A phenylalanine on one of the target's strands stands out at this site, an aromatic ring among many charged side chains, with a largely nonpolar helical patch forming another part of the surface. The target is a DUF296 domain-containing protein from a Candidatus Diapherotrites archaeon, and the binder is an 86-residue helical minibinder. All structures and outcomes here are computed predictions, and none comes from an assay.

Target: MVKKNNRSSVIKTGGIMEELHSRICGEKAIEQVLTIQLEDDDDILECLKKAMRESGIEKGKIIEVRGFWKEGMMNYFLKNQYKSRKTLGIEKITAGSGKFAKEGNDFIGDLHIVTKIGNQLLNGSLLEGKTSGELSIKVKFCRFLEAKTQKTGDSLNSFSP

Starting binder: MMKELERAFEILKKIFEGLKERNAEVDDNVYYFFKFKYDEAMKNGDPEEAEDALEAFLNTLSSLMKDNYEDLFYEVAEEVLEEEEQ

Here is the predicted structure of the unmutated complex.
């Protein structure tokens, strides 16, 4: 029996993800990540939009949503149709995606989440909801899309808390 | 361009199928959602939207596997990537 090594996360997990992104997305302009930490009872969409606005983001892609939510509603995708579902209590979000673009003083877009409600894994658009405890959202954005001249060498301008 | 997007989708599909075959906690509706978004973008001739859907699919699979299946995710991904190299 070959003992195993400790499988540990030390094994290039970043290298594999980078290769996957290269195969799937191709080369992109310089991208930065804003990490938003929400607190208990924060309105998820309002806080997301506020954080993007305060960070000067014109277009952002949601790349991660993890945490807990309550008092919410989503339209979930099932068999090529959308259906509505409310949270039953405190539910866990384990993934998120979606895009937002600034239009005037507002952001138009879709916060797509994967969450488990009533022993059913659902994925769809978060229509409203509040955090329960803590919830984290990561937003990827491209500096090149903002004004223009952008060239700031190491312009990691994120507001990561 | 369109062929590269199609290969990218096949890579993600194989990863999803490999995870499911190995009993990772994945869900067909997650696959069908991203397939729906990808297919819609390709039908509309919008490669940027197709690429966004594929990136979202990748990030979603990675995030779903993170707590309990991270090592399995990378094992399956590596196998799929090696198959594509030939």
């Amino acid at each position: 029996m070959v003992k195993k090594n400790n499988r540990s996360s030390v094994i290039k997990t970043g290298g594999i993800m980078e290769e996957l992104h290269s195969r799937i997305c191709g080369e992109k302009a310089i991208e930065q990540v804003l990490t938003i930490q929400l607190e208990d009872d924060d309105d998820i969409l309002e806080c997301l939009k506020k954080a993007m606005r305060e960070s000067g983001i014109e277009k952002g892609k949601i790349i991660e949503v993890r945490g807990f939510w309550k008092e919410g509603m989503m339209n979930y995708f099932l068999k090529n149709q959308y259906k509505s579902r409310k949270t039953l209590g405190i539910e866990k979000i384990t993934a998120g995606s979606g895009k937002f673009a600034k239009e005037g003083n507002d952001f138009i877009g879709d916060l797509h989440i994967v969450t488990k409600i009533g022993n059913q894994l659902l994925n769809g658009s978060l229509l409203e909801g509040k955090t329960s405890g803590e919830l984290s959202i990561k937003v990827k954005f491209c500096r090149f899309l903002e004004a223009k001249t952008q060239k700031t060498g190491d312009s990691l301008n994120s507001f990561s808390p | 361009m369109m062929k590269e997007l199609e290969r990218a989708f096949e890579i993600l599909k194989k990863i999803f199928e490999g995870l499911k075959e190995r009993n990772a906690e994945v869900d067909d509706n997650v696959y069908y959602f991203f397939k729906f978004k990808y297919d819609e973008a390709m039908k509309n001739g919008d490669p940027e939207e197709a690429e966004d859907a594929l990136e979202a699919f990748l990030n979603t699979l990675s995030s779903l596997m993170k707590d309990n299946y991270e090592d399995l995710f990378y094992e399956v991904a590596e196998e799929v990537l090696e198959e594509e190299e030939q």

Each candidate makes replacements in the working design, the best binder so far, and is compared with it.

E55F/N59W alters binder helix 3, where E55 touches target C25 and forms salt bridges with target K61 and K140, and N59 hydrogen-bonds to target H21. The candidate is a far poorer predicted binder. F55 rests against target H21 and K140, and W59 against target V10, M17 and I63, but this packing apparently cannot make up for the lost polar bonds.

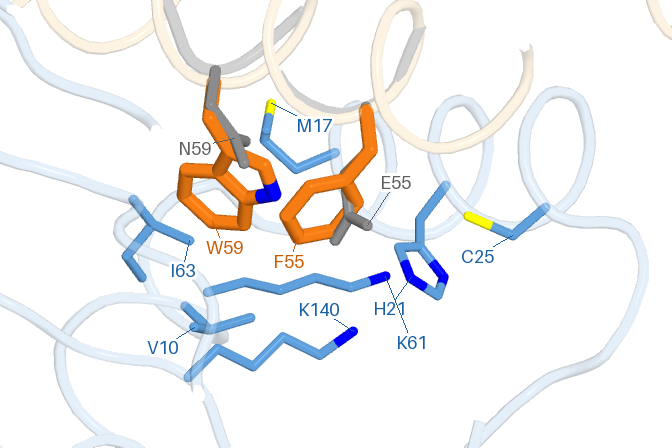
E55F/N59W near target M17, H21, K61 and K140, with old side chains gray, new ones orange and target residues blue. Each close-up shows one of several predicted models, with close polar atoms joined by dashes; the discussion ignores those that don't recur across predictions.

N59H/S63W changes the same asparagine along with S63, which hydrogen-bonds to target R66 and the T94 backbone and touches A95. The pair is predicted to destabilize the complex severely. No reliable pose emerges, so the new contacts are unknown, though tryptophan may be too large for the serine's place.

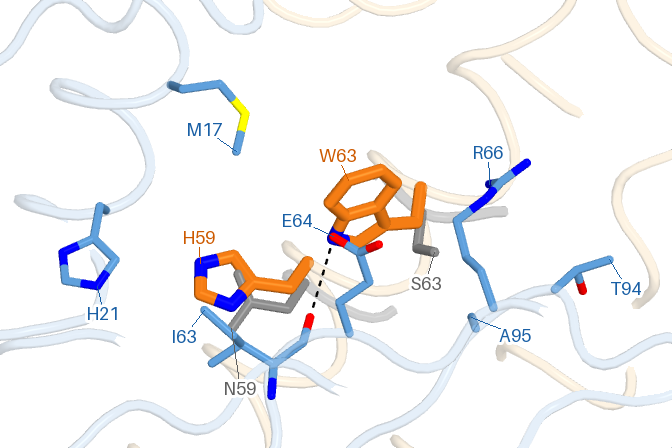
N59H/S63W with target H21, R66, T94 and A95.

In E49R/L81V, the old helix 3 glutamate pairs with target K99, and the helix 4 leucine lies against target E19, L20 and R23. Predicted binding is much poorer. R49 finds no lasting partner, and V81 touches target I16 instead. Either the positive charge near a lysine or the shorter nonpolar side chain could be responsible.

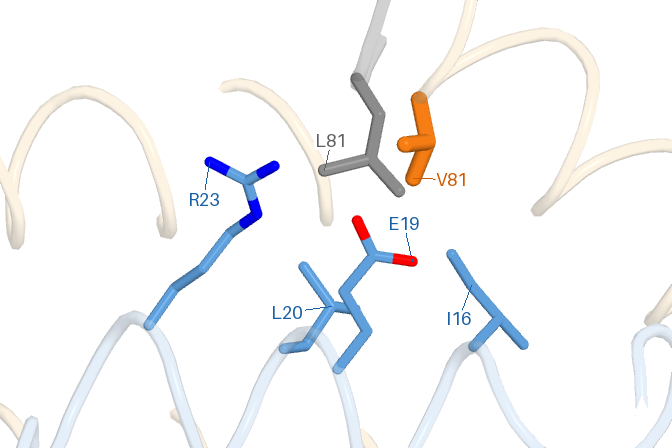
L81V with target I16, E19, L20 and R23.

N29H replaces a helix 2 asparagine that leans on target L78. It is predicted to destabilize the complex greatly. H29 still touches that leucine, so the contacts do not explain the loss.

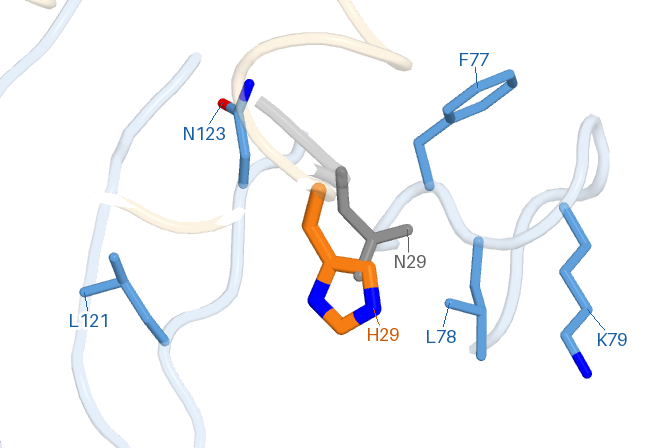
N29H among target F77, L78 and K79.

V30I adds a carbon to a helix 2 valine that touches target N123. The result is a better predicted binder and becomes the working design. I30 keeps that contact, adds a backbone hydrogen bond to the same asparagine and reaches target V114. The longer branched side chain probably fills the space over these strands more fully.

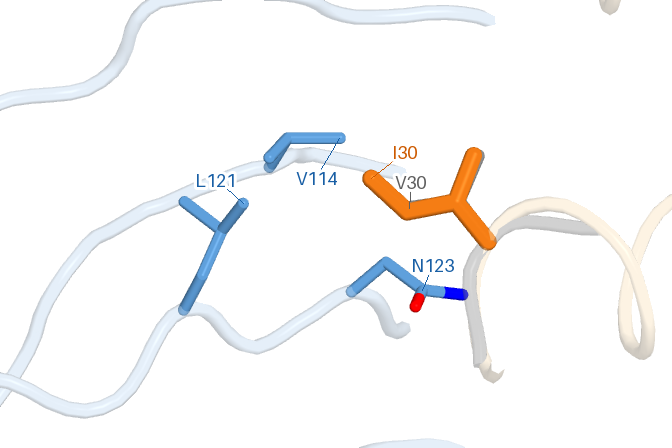
V30I with target V114, L121 and N123.

E49K/E84P replaces the partner of target K99 and a helix 4 glutamate that only grazes target R23. This is a much poorer predicted binder. Neither new residue holds a target contact. As with arginine, a positive charge at binder position 49 forfeits the salt bridge, but proline may also disturb the helix.

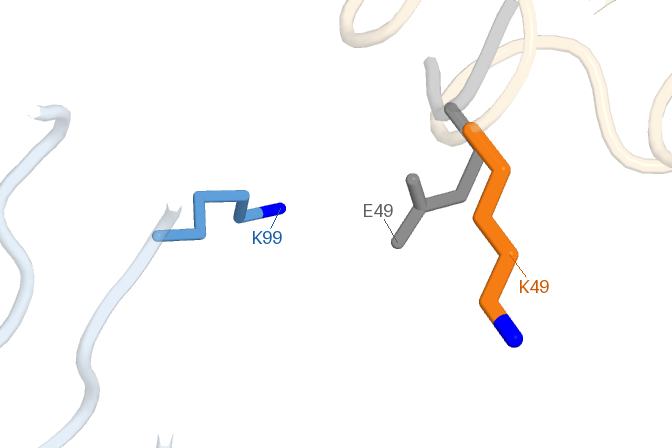
E49K beside target K99.

V26L/S63Q changes a loop valine that brushes target L121 and the serine bonded to target R66 and T94. It is predicted to destabilize the complex. L26 makes no stable contact, while Q63 bonds to the backbone of target I63, V65 and G96 instead. Binder I30 also loses target N123, suggesting that the new bonds come at a cost to the fit elsewhere.

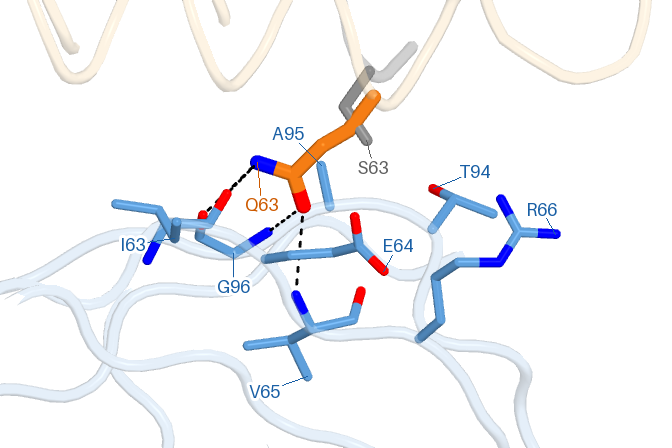
S63Q with target I63, V65, R66, T94 and G96.

F36V/A77E involves a helix 2 ring lying against target F77 and N80, and a helix 4 alanine just within reach of target I16 and L20. The candidate is a poorer predicted binder. The pose shifts, with V36 scarcely reaching target N80 and E77 meeting target T13. Losing the aromatic contact and putting a charge by the nonpolar patch are both plausible causes.

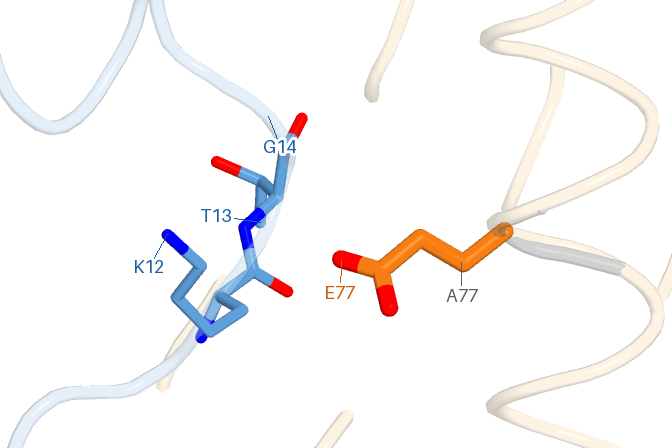
A77E near target K12, T13 and G14, with the old binder laid onto the new pose.

E85I replaces a helix 4 glutamate that sits near the like charge of target E19. Predicted stability is essentially unchanged, and the replacement is not kept. I85 only skims target R23, so the repulsion it removes probably matters little.

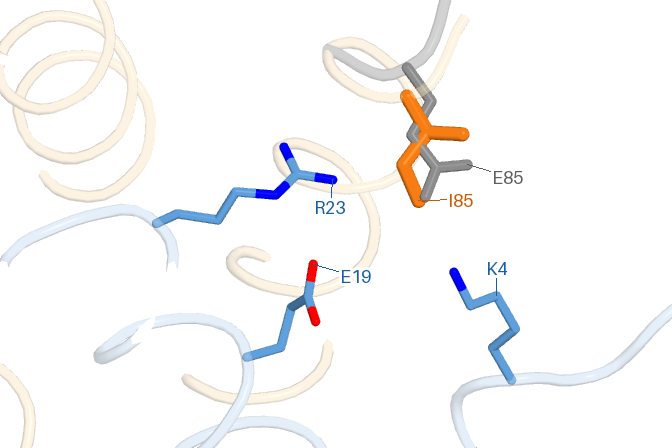
E85I with target E19 and R23.

F33Y/L54A changes a helix 2 ring resting on target F77 and H112, and a helix 3 leucine in faint contact with target I24. The pair is predicted to stabilize the complex, and both replacements enter the working design. Y33 keeps the ring's partners, A54 settles against target I24, and binder L5 and A8 gain contacts with target I24 and R23, respectively. The alanine may let the helices approach, or the hydroxyl may suit the ring's polar surroundings, but this candidate cannot separate the two.

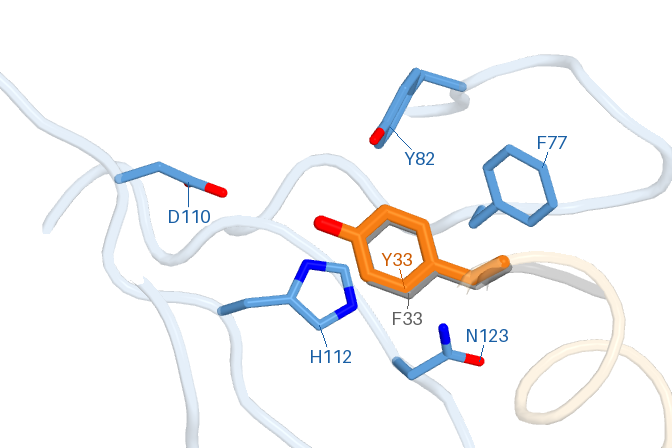
F33Y among target F77, Y82, D110 and H112.

In F34Y/D67F, the old helix 2 phenylalanine hardly touches target S97, while the loop aspartate forms salt bridges with target R66 and K92. A large destabilization of the complex is predicted. Y34 hydrogen-bonds to that serine, but F67 merely lies against the arginine. The lost charge pairing likely outweighs the new bond.

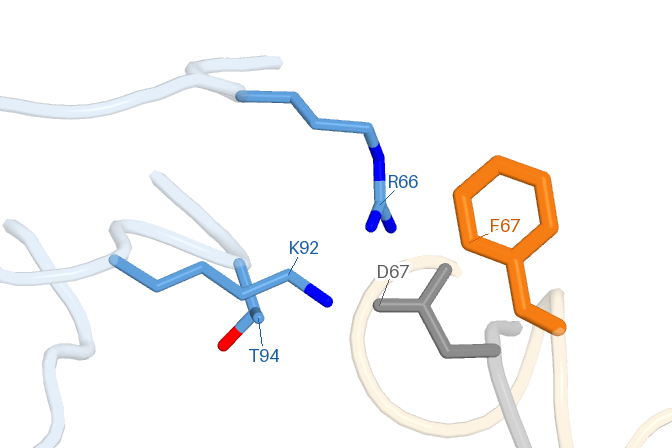
D67F with target R66, K92 and T94.

A54L restores leucine in place of the alanine touching target I24. The predicted complex is about as stable as before, and alanine stays. L54 makes only slight contact with that isoleucine, and the contacts gained by binder L5 and A8 disappear as others form. Since this reversal costs so little, F33Y probably accounts for most of the earlier gain.

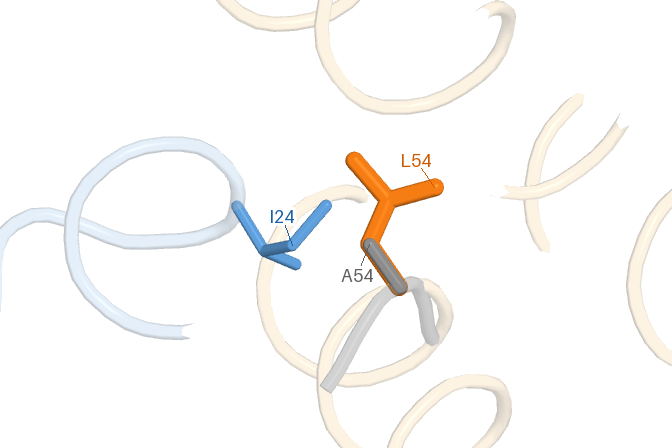
A54L beside target I24.

N29D/S63E alters the asparagine that touches target L78 and now bonds to the K79 backbone, plus the serine bonded to target R66 and T94. It gives a poorer predicted binder. D29 keeps the asparagine's contacts and adds a backbone bond to target N123. E63 trades the serine's bonds for the backbone of target V65 and G96 and sits near the like charge of target E64, making it the likelier cause.

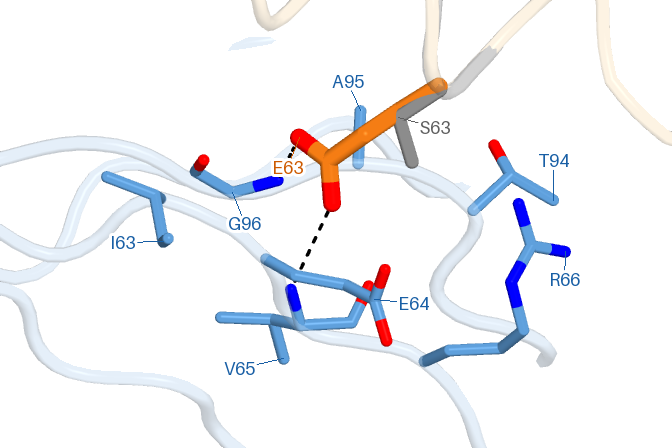
S63E with target E64, V65, R66 and G96.

I30V/Y33F reverts the isoleucine on target V114 and N123 and the tyrosine on target F77 and H112. The reversal is predicted to destabilize the complex sharply. V30 loses the valine contact and the backbone bond, whereas F33 keeps the ring's partners and also touches target N123. This supports the value of I30 and Y33 together, though the contacts do not show what the hydroxyl contributes.

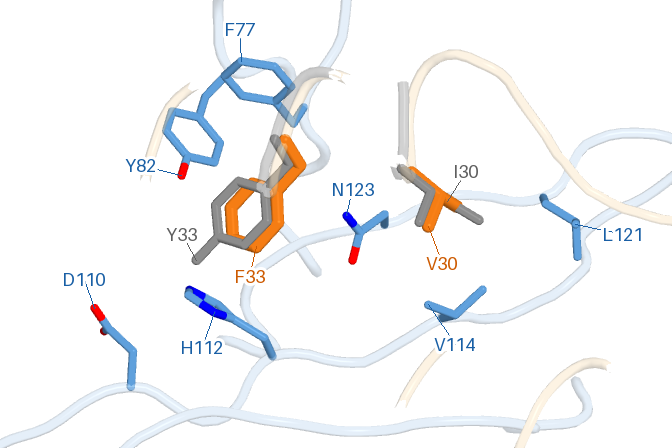
I30V/Y33F with target F77, H112, V114 and N123.

K66Q/A77P replaces a helix 3 lysine that pairs with target E64 and touches R66, and the alanine near target I16 and L20. The candidate is a far poorer predicted binder. Q66 hydrogen-bonds to the arginine, P77 holds no contact, and the pose shifts, taking binder L5 and A8 off target I24. The lost salt bridge, a proline kink in helix 4, or both may be at fault.

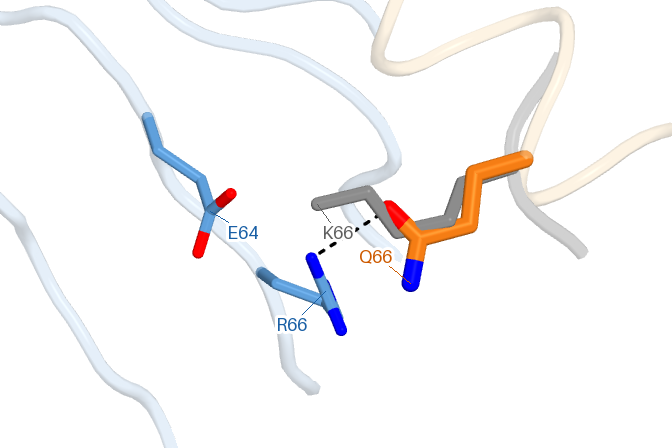
K66Q with target E64 and R66.

The best design overall carries V30I/F33Y/L54A. It is a far better predicted binder than the start, with a confidently modelled interface.

Final binder: MMKELERAFEILKKIFEGLKERNAEVDDNIYYYFKFKYDEAMKNGDPEEAEDAAEAFLNTLSSLMKDNYEDLFYEVAEEVLEEEEQ

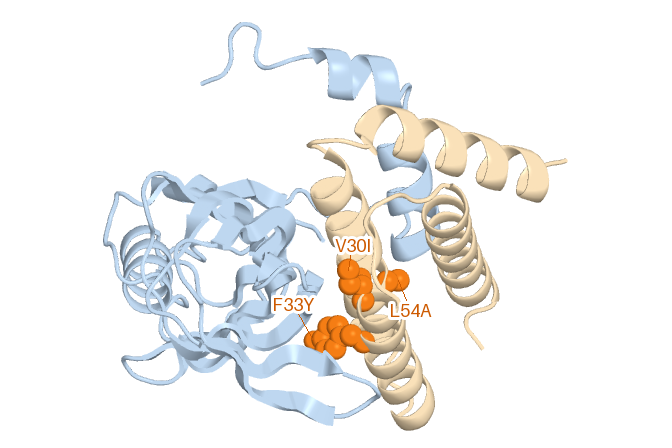
The final complex, with the target pale blue, the binder pale orange and side chains that differ from the start as orange spheres.

On the target's strands, the predictions favor isoleucine at binder position 30 against target V114 and N123, and tyrosine at 33 against target F77 and H112, with binder F36 and N29 retained nearby. The target's helical patch of M17, L20 and I24 is covered by nonpolar binder residues such as L58, F73 and L81, while binder positions 54 and 85 tolerate the changes tried.

The predictions also favor keeping the polar partners, although this evidence comes from paired replacements. These are binder acids at 49, 55 and 67 facing target K99, K140 and R66 with K92, binder K66 facing target E64, binder N59 by target H21, and a small serine at 63 by target R66 and T94. They disfavor histidine at binder position 29 and, less certainly, positive charge at 49, larger side chains at 63, aromatic rings in place of salt bridges, and proline in helix 4.